# Fitting an antibody to an acidic face of ferredoxin

How can a protein grip a surface crowded with carboxylates? These charged groups are well hydrated, and covering them costs energy unless new partners replace the water. That is the problem posed by this site on heterocyst ferredoxin from Nostoc sp.

Target sequence: ASYQVRLINKKQDIDTTIEIDEETTILDGAEENGIELPFSCHSGSCSSCVGKVVEGEVDQSDQIFLDDEQMGKGFALLCVTYPRSNCTIKTHQEPYLA

Starting antibody Fv: VH: QVQLQESGPGLVKPSETLSLTCTVSGFSVGRHDWHWVRQAPGKGLEWLGVIDHQGVTVYNTPFTSRLTISVDTSKNQFSLKLSSVTAADTAVYYCAREQSRWLKHWGQGTLVTVSS VL: EIVLTQSPDFQSVTPKEKVTITCRASQSVGNYLHWYQQKPDQSPKLLIKHATRSMSGIPSRFSGSGSGTDFTLTINSLEAEDAATYYCQQEENGRFTFGQGTKLEIK

Structure prediction before any mutation:
Amino acid sequence: ASYQVRLINKKQDIDTTIEIDEETTILDGAEENGIELPFSCHSGSCSSCVGKVVEGEVDQSDQIFLDDEQMGKGFALLCVTYPRSNCTIKTHQEPYLA
Amino acid sequence: QVQLQESGPGLVKPSETLSLTCTVSGFSVGRHDWHWVRQAPGKGLEWLGVIDHQGVTVYNTPFTSRLTISVDTSKNQFSLKLSSVTAADTAVYYCAREQSRWLKHWGQGTLVTVSS
Amino acid sequence: EIVLTQSPDFQSVTPKEKVTITCRASQSVGNYLHWYQQKPDQSPKLLIKHATRSMSGIPSRFSGSGSGTDFTLTINSLEAEDAATYYCQQEENGRFTFGQGTKLEIK
């Protein structure tokens, strides 16, 4: 199944809804649609790719950097995050990670 | 859609260099980690090496003296060169893209035969 | 480095049987153990990631279990299309290792 994923970031002039397959990461799906998001490790072991899920469901069970509190606030490592519903995600969220 | 396609000569003479190219579409080659894996006829998968998105290579130990993996961003390709080949290097060669420590996208494979 | 040893190397199986394939790592790999299926003349396809997590579209008859050094791939009710070679794979410090493979054939 594929989902409508809205990517937003005011400073980066991003407000775009794209279709991402459930087995494609947000990072990869964005790239396939011409949107290059930040990354470093690709493996869920660093925070360079972090975004924030504002609405909807995702699977980031492969991530190993964020703690439960950060994930509870909606943070997600987009390089290992898969959509599980239509969702809205703020990109470029590393500066806001506590 | 991500697609990977291997290309190169199907026949290489012993002692020469095996040279293959993987053409990537759908992703920028400089943003991902790329692998070569081979499979001798009737045998299992043998990992050869990787070039990561920072250009760092890691080669399987038996191949460190003979193997070179490189990237050409202008053509969106990555390549394999294996020097001093013997009949033991006859195999199907696959290029592949890594996702989080597994290989998600694979090329169709290309058979290379080493024979005089 | 880390060696993955699969068992059995080959098994001739009857449809609807339960089939169990094992993979043993020479050192702990936690749950970072992945299973691939390769049908004749095809590229390998990832079935299960992280020991137990089935990829989307994989039939429910496939399941994975284990952690650390001992891992199992189970096919609960084998179908004819499951005749293939199965590989386990791990990664350590950028280095990939595959098991030697387990070939399943239909009797």

All structures and binding effects here are computed predictions, not measurements. HC and LC mark the antibody's heavy and light chains, each numbered sequentially; residues without a prefix belong to the target. The baseline is the best design so far.

## Trial 1

HC Ser100 hydrogen-bonds to the His42 backbone, and LC His50 to Asp62. Does HC Ser100Leu + LC His50Arg leave binding unchanged?

No, predicted binding drops sharply. No reliable pose emerges to show why.

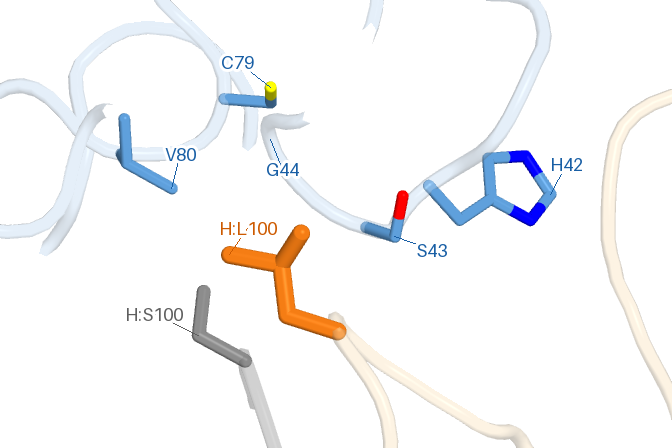
HC Ser100Leu with His42, Ser43 and Val80; the old side chain is gray, the new one orange and the target's residues blue. Dashes in these pictures mark polar contacts in a single prediction; the text follows the consensus of the predictions, so the two can differ.

## Trial 2

Does HC Phe27Lys + HC Arg31Val + HC His32Asn + HC His53Thr, replacing residues that together cover Asp28, Glu31, Glu36 and Phe39, compromise binding?

Yes, severely, in the prediction. The antibody's placement becomes uncertain, perhaps because packing and salt bridges are removed together.

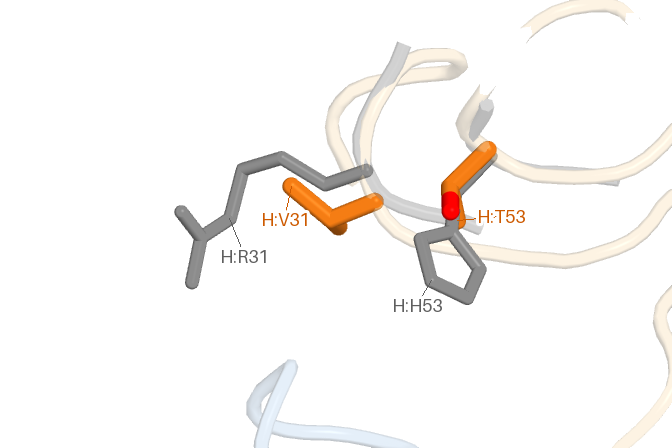
HC Arg31Val + HC His53Thr, with the old binder overlaid on the new pose and no target residue near enough to draw.

## Trial 3

HC Arg101 grazes Ser43, HC Trp102 grazes Tyr82, LC Lys49 pairs with Asp62, and LC Arg53 hydrogen-bonds to Ser61. Does HC Arg101Thr + HC Trp102Arg + LC Lys49Arg + LC Arg53Leu tighten binding?

No, modelled binding is far weaker. The complex is too uncertain to single out a cause.

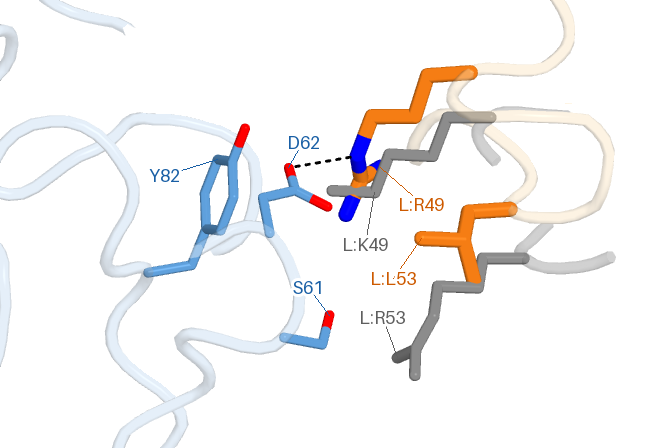
LC Lys49Arg + LC Arg53Leu with Ser61, Asp62 and Tyr82.

## Trial 4

The HC Ser28 backbone hydrogen-bonds to Glu31, and HC Gln99 to the Cys79 backbone. How does HC Ser28Lys + HC Gln99Glu stack up against the baseline?

Roughly level in predicted binding. HC Lys28 adds a salt bridge to Glu36, while HC Glu99 hydrogen-bonds to Tyr82 but sits near negatively charged Asp28. Attraction and repulsion may cancel.

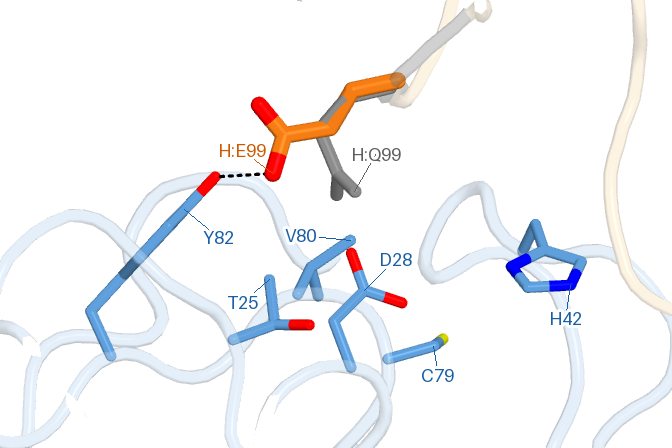
HC Gln99Glu with Asp28, Cys79 and Tyr82.

## Trial 5

HC Gln99 contacts Cys79 and LC His50 contacts Asp62, while LC Ser54 has no lasting partner. Does HC Gln99Glu + LC His50Arg + LC Ser54Pro leave binding unchanged?

Yes, computed binding is about the same. LC Arg50 forms a salt bridge with Asp62, possibly offsetting repulsion between HC Glu99 and Asp28.

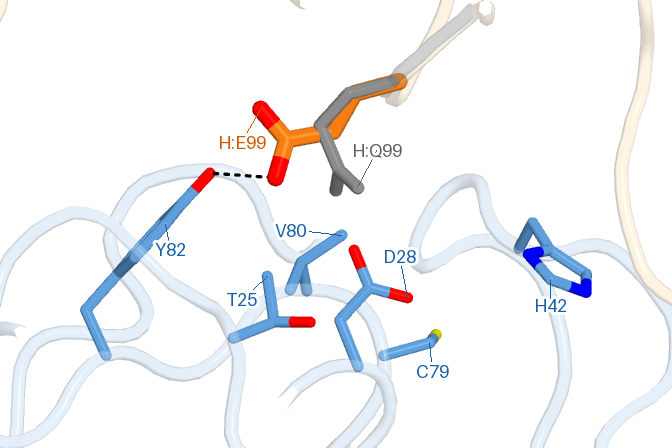
HC Gln99Glu with Thr25, Asp28 and Tyr82.

## Trial 6

HC Ser100 and LC His50 hydrogen-bond to His42 and Asp62 respectively; HC Gln54 and LC Thr52 lack stable contacts. Does HC Gln54Lys + HC Ser100Leu + LC His50Arg + LC Thr52Ser compromise binding?

No, it is a predicted improvement, and all four changes enter the baseline. HC Leu100 rests against Ser43 and Asp62, LC Arg50 salt-bridges Asp62, and LC Lys49 switches to Glu23 and Tyr82. The leucine and arginine fared badly in trial 1, so their companions evidently matter. HC Lys54 only brushes Ser40, but its charge may suit this acidic protein.

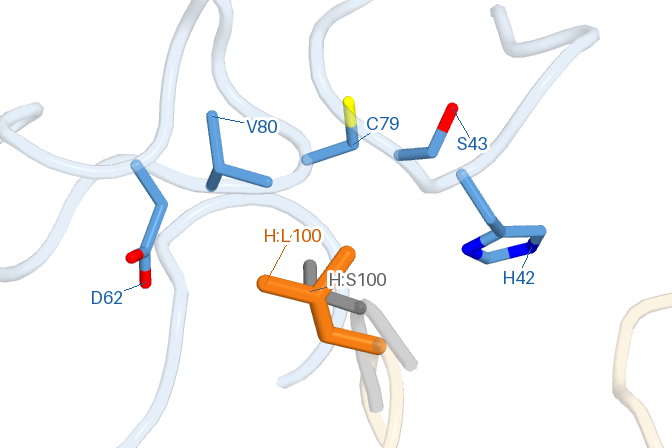
HC Ser100Leu with His42, Ser43 and Asp62.

## Trial 7

HC Ser28 now contacts Glu31 and Glu36, HC His53 lies against Phe39 and His42, and LC Arg50 pairs with Asp62. Does HC Ser28Lys + HC His53Tyr + LC Arg50His tighten binding?

No, predicted binding is essentially unchanged. HC Tyr53 preserves the histidine's contacts. HC Lys28 bridges to Glu36 and LC Lys49 returns to Asp62, perhaps balancing the salt bridges lost.

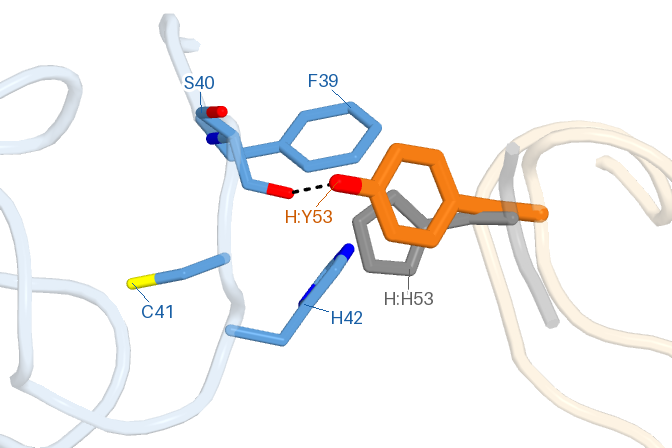
HC His53Tyr with Phe39, Ser40 and His42.

## Trial 8

How does HC Gln99Glu + LC Ser54Pro, replacing residues that both skim Glu23, compare with the baseline?

It falls behind in modelled binding. HC Glu99 again reaches Tyr82 beside Asp28, and the likely repulsion comes with no compensating change in charge.

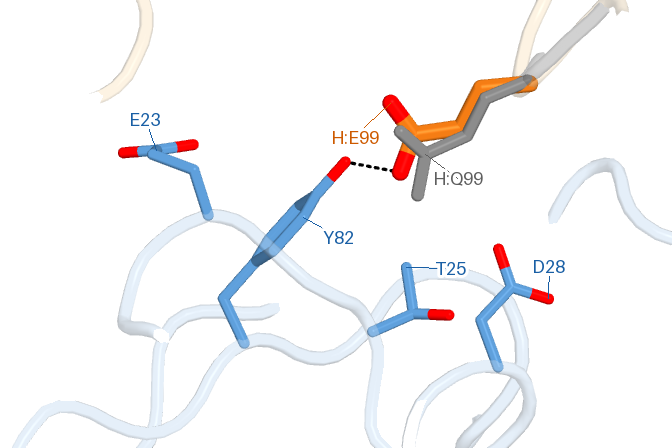
HC Gln99Glu with Glu23, Asp28 and Tyr82.

## Trial 9

HC Lys54 brushes Ser40, HC Leu100 meets Ser43 and Asp62, and LC Ser56 hydrogen-bonds to Asp21. Does HC Lys54Tyr + HC Leu100Tyr + LC Ser56Gln leave binding unchanged?

No, predicted binding falls steeply. Added bulk or lost charge could be responsible, but there is no trustworthy structure to consult.

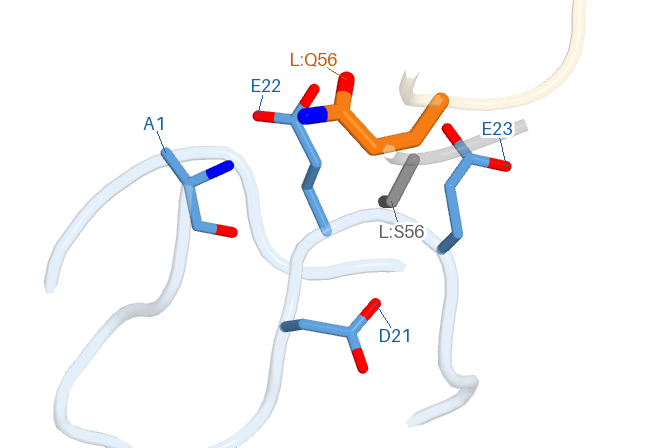
LC Ser56Gln with Asp21, Glu22 and Glu23.

## Trial 10

HC Lys54 and HC Leu100 lie by Ser40 and Ser43 respectively, while LC Gly94 has no regular contact. Does HC Lys54Asp + HC Leu100Gly + LC Gly94His compromise binding?

Yes, greatly, by computation, and the docking is unresolved. Reversing a positive charge and removing a packing side chain may both hurt.

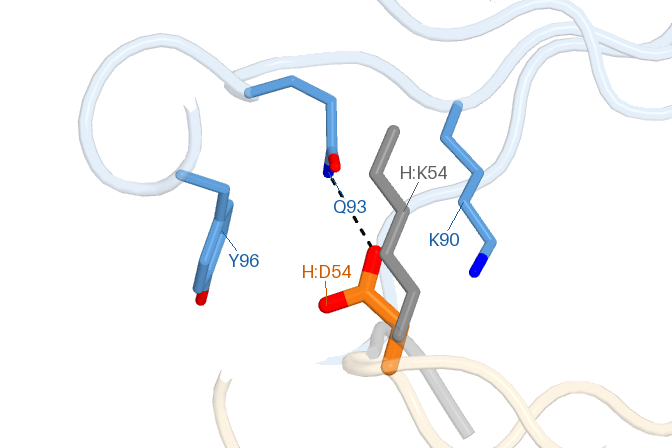
HC Lys54Asp with Lys90, Gln93 and Tyr96, the old binder overlaid on the new pose.

## Trial 11

HC Ser28 hydrogen-bonds to Glu31 and Glu36; HC Val56 has no consistent partner. Does the HC Ser28Lys + HC Val56Lys variant bind more tightly?

Yes, slightly, in the prediction, and both changes are kept. HC Lys28 retains the backbone bond to Glu31 and lies along Glu36, forming a salt bridge. HC Lys56 finds no partner but might add longer-range attraction.

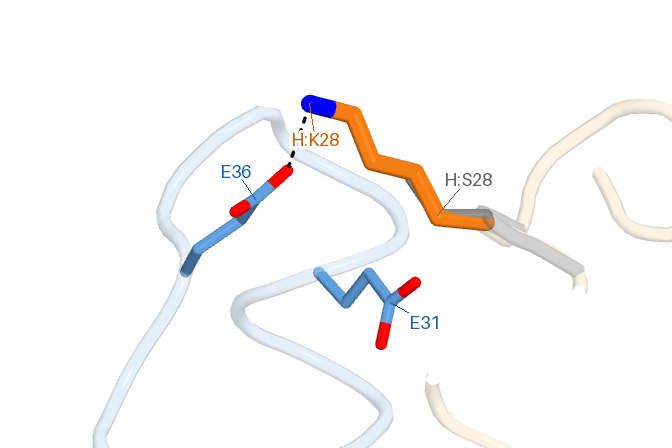
HC Ser28Lys with Glu31 and Glu36.

## Trial 12

HC Arg31 pairs with Glu31 and HC Arg97 with Asp28; HC Lys104 hydrogen-bonds to Glu23 and Thr24, and LC Tyr32 to Asp62. How does HC Arg31Val + HC Arg97Tyr + HC Lys104Ser + LC Tyr32Asn stack up?

Far behind on predicted binding, with no dependable pose. Stripping these positive charges probably leaves target acids unpaired.

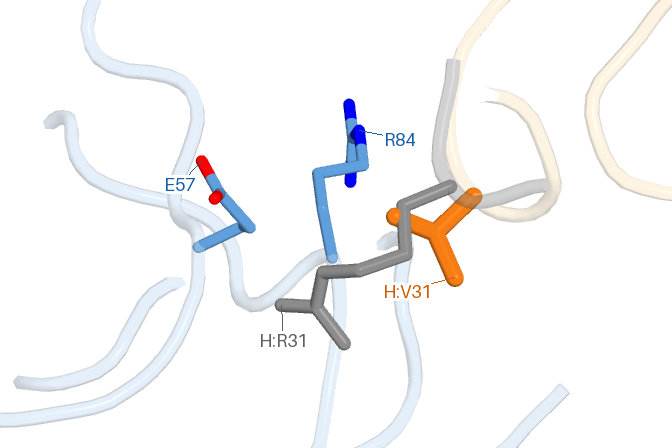
HC Arg31Val with Glu57 and Arg84, the old binder overlaid on the new pose.

## Trial 13

HC Lys28 bridges to Glu36, and HC Trp102 grazes Asp62 and Tyr82. Does HC Lys28Ser + HC Trp102Tyr leave binding unchanged?

No, computed binding goes down. HC Ser28 offers Glu36 only a hydrogen bond, and HC Tyr102 still grazes Tyr82. Losing that salt bridge is a plausible cause, though it is not isolated here.

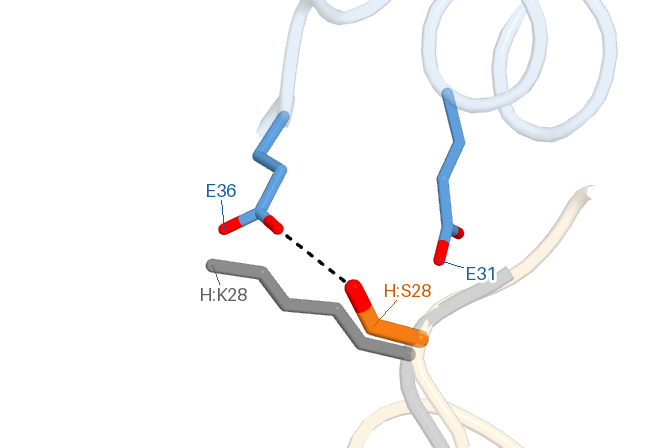
HC Lys28Ser with Glu31 and Glu36.

## Trial 14

LC Arg50 engages Ser61 and Asp62, while LC Ser54 skims Glu23. Does LC Arg50His + LC Ser54Pro compromise binding?

No, it is predicted to roughly match the baseline. LC His50 hydrogen-bonds to Asp62, and LC Lys49 and LC Arg53 both form salt bridges there, apparently covering for the missing arginine.

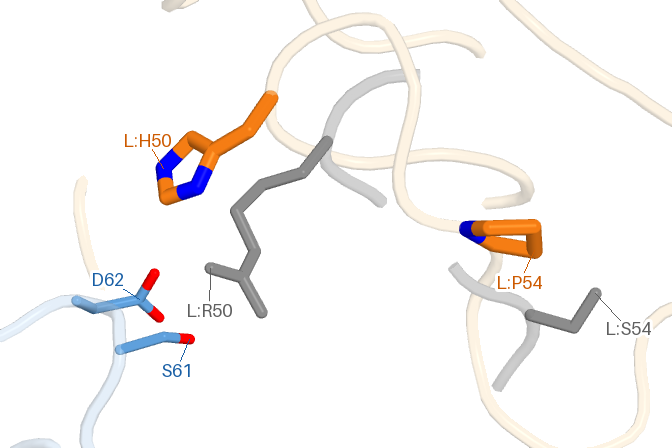
LC Arg50His + LC Ser54Pro with Ser61 and Asp62.

## Trial 15

HC Gly26 brushes Glu31 and Glu32, HC Leu100 meets Ser43 and Asp62, and HC Trp102 grazes Tyr82. Does HC Gly26Asn + HC Leu100Asn + HC Trp102Ala tighten binding?

No, modelled binding hardly moves. HC Asn100 hydrogen-bonds to Asp62, perhaps making up for lost packing, and the tryptophan seems dispensable in this combination.

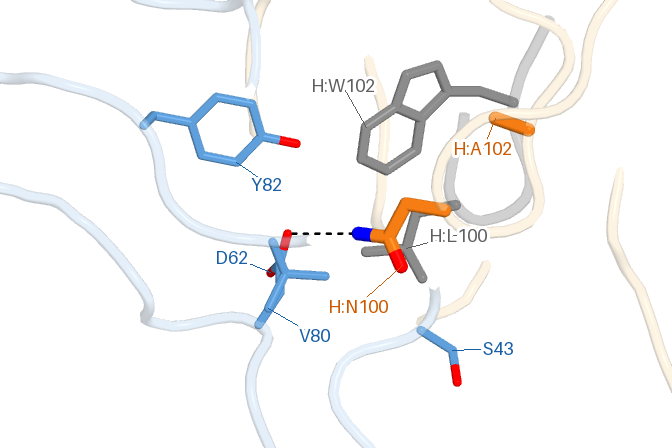
HC Leu100Asn + HC Trp102Ala with Ser43, Asp62 and Tyr82.

## Trial 16

HC Val58 and HC Glu98 lack stable target contacts, while HC Gln99 lightly touches Asp28 and Tyr82. How does HC Val58Ile + HC Glu98Ser + HC Gln99Glu compare?

It comes out ahead in predicted binding and becomes the baseline. HC Glu99 hydrogen-bonds to Tyr82, still near Asp28, and the other two remain unengaged, so contacts alone do not explain the gain. Removing HC Glu98 may make the neighbouring acid affordable by keeping the loop's net charge constant.

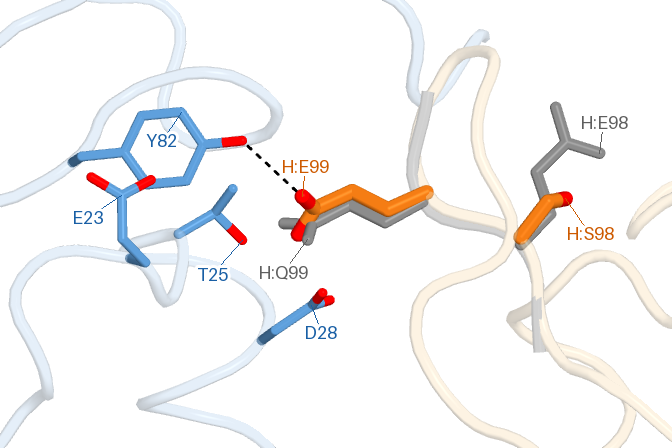
HC Glu98Ser + HC Gln99Glu with Asp28 and Tyr82.

## Trial 17

HC Lys28 pairs with Glu36 and HC Arg97 with Asp28; LC Tyr32 hydrogen-bonds to Asp62, and LC Ser56 to Asp21. Does HC Lys28Asn + HC Arg97Tyr + LC Tyr32Arg + LC Ser56Lys leave binding unchanged?

No, expected binding is much weaker. Both salt bridges vanish, although HC Tyr97 hydrogen-bonds to Asp28. LC Arg32 finds no partner and LC Lys56 merely leans on Asp21, suggesting that charge placement matters beyond the total.

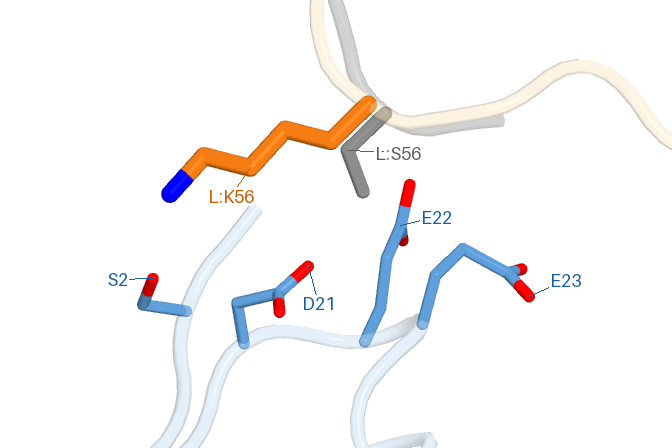
LC Ser56Lys with Asp21, Glu22 and Glu23.

## Trial 18

HC Phe27 lies across Asp28, Glu31 and Glu32, HC Trp102 grazes Tyr82, and LC Ser56 contacts Asp21. Does HC Phe27Lys + HC Trp102Arg + LC Ser56Tyr compromise binding?

Yes, the predicted loss is large, and no convincing complex emerges. Extra positive charge may be a poor substitute for aromatic packing.

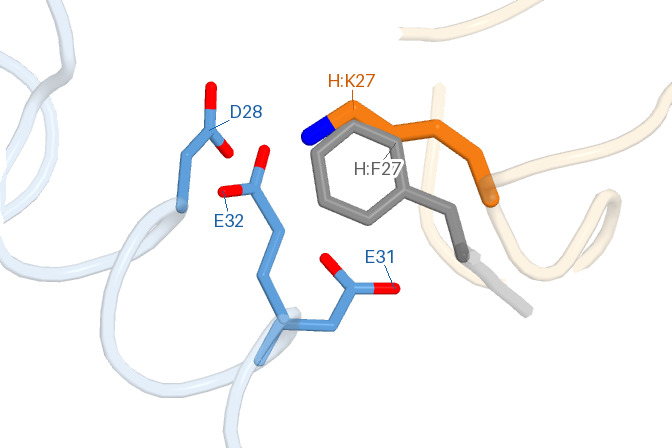
HC Phe27Lys with Asp28, Glu31 and Glu32.

## Trial 19

Does HC Phe27Thr + HC Arg97Asn, replacing the ring and the charge that both meet Asp28, tighten binding?

No, computed binding is far weaker and the pose is doubtful. These short, neutral side chains probably cannot hold the acidic helix.

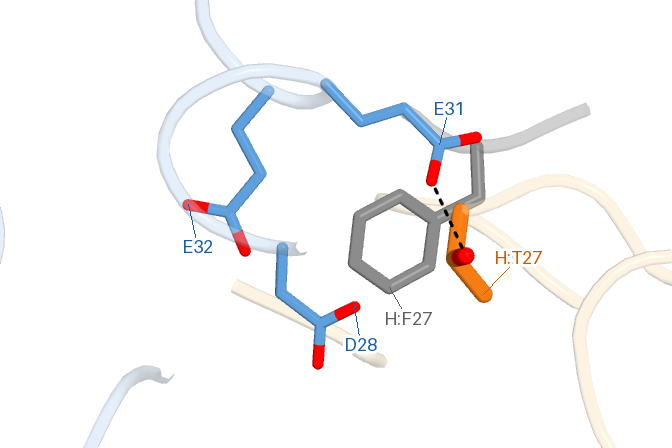
HC Phe27Thr with Asp28, Glu31 and Glu32.

## Which design is best overall?

The trial 16 design, which also carries the changes from trials 6 and 11, is predicted to bind far better than the start. Confidence in its interface is moderate.

Final sequence: VH: QVQLQESGPGLVKPSETLSLTCTVSGFKVGRHDWHWVRQAPGKGLEWLGVIDHKGKTIYNTPFTSRLTISVDTSKNQFSLKLSSVTAADTAVYYCARSELRWLKHWGQGTLVTVSS VL: EIVLTQSPDFQSVTPKEKVTITCRASQSVGNYLHWYQQKPDQSPKLLIKRASRSMSGIPSRFSGSGSGTDFTLTINSLEAEDAATYYCQQEENGRFTFGQGTKLEIK

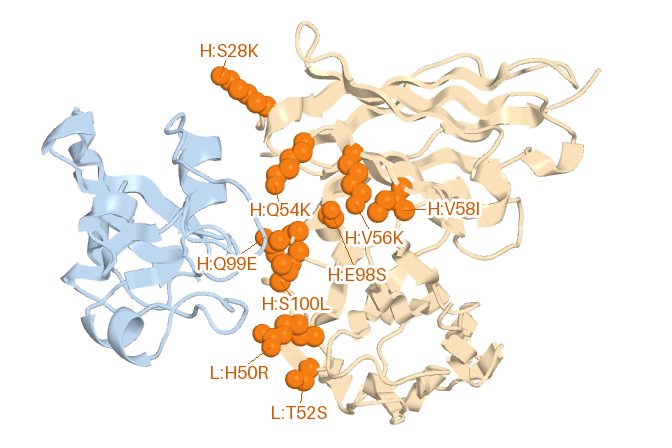
The final complex, with the target pale blue, the binder pale orange and side chains that differ from the start as orange spheres.

## What does this target want from a binder?

The predictions favor long, positive side chains that reach particular acids: HC Arg31 for Glu31 and Glu36, HC Arg97 for Asp28 and, more modestly, HC Lys28 for Glu36. They also favor rings, with HC Phe27 against the acidic helix and histidine or tyrosine at HC 53 against Phe39.

Around Ser61 and Asp62 there is more freedom. Basic residues at LC 49, 50 and 53 can trade partners, and HC 100 accepts leucine or asparagine in suitable company. Small, polar LC Ser56 appears to suit Asp21.

The predictions argue against adding uncompensated negative charge, relying on unpaired positive charges in place of salt bridges, or replacing HC Phe27, HC Arg31, HC Arg97 or LC Ser56. Every variant lacking one of those residues fared far worse, although each carried other changes too.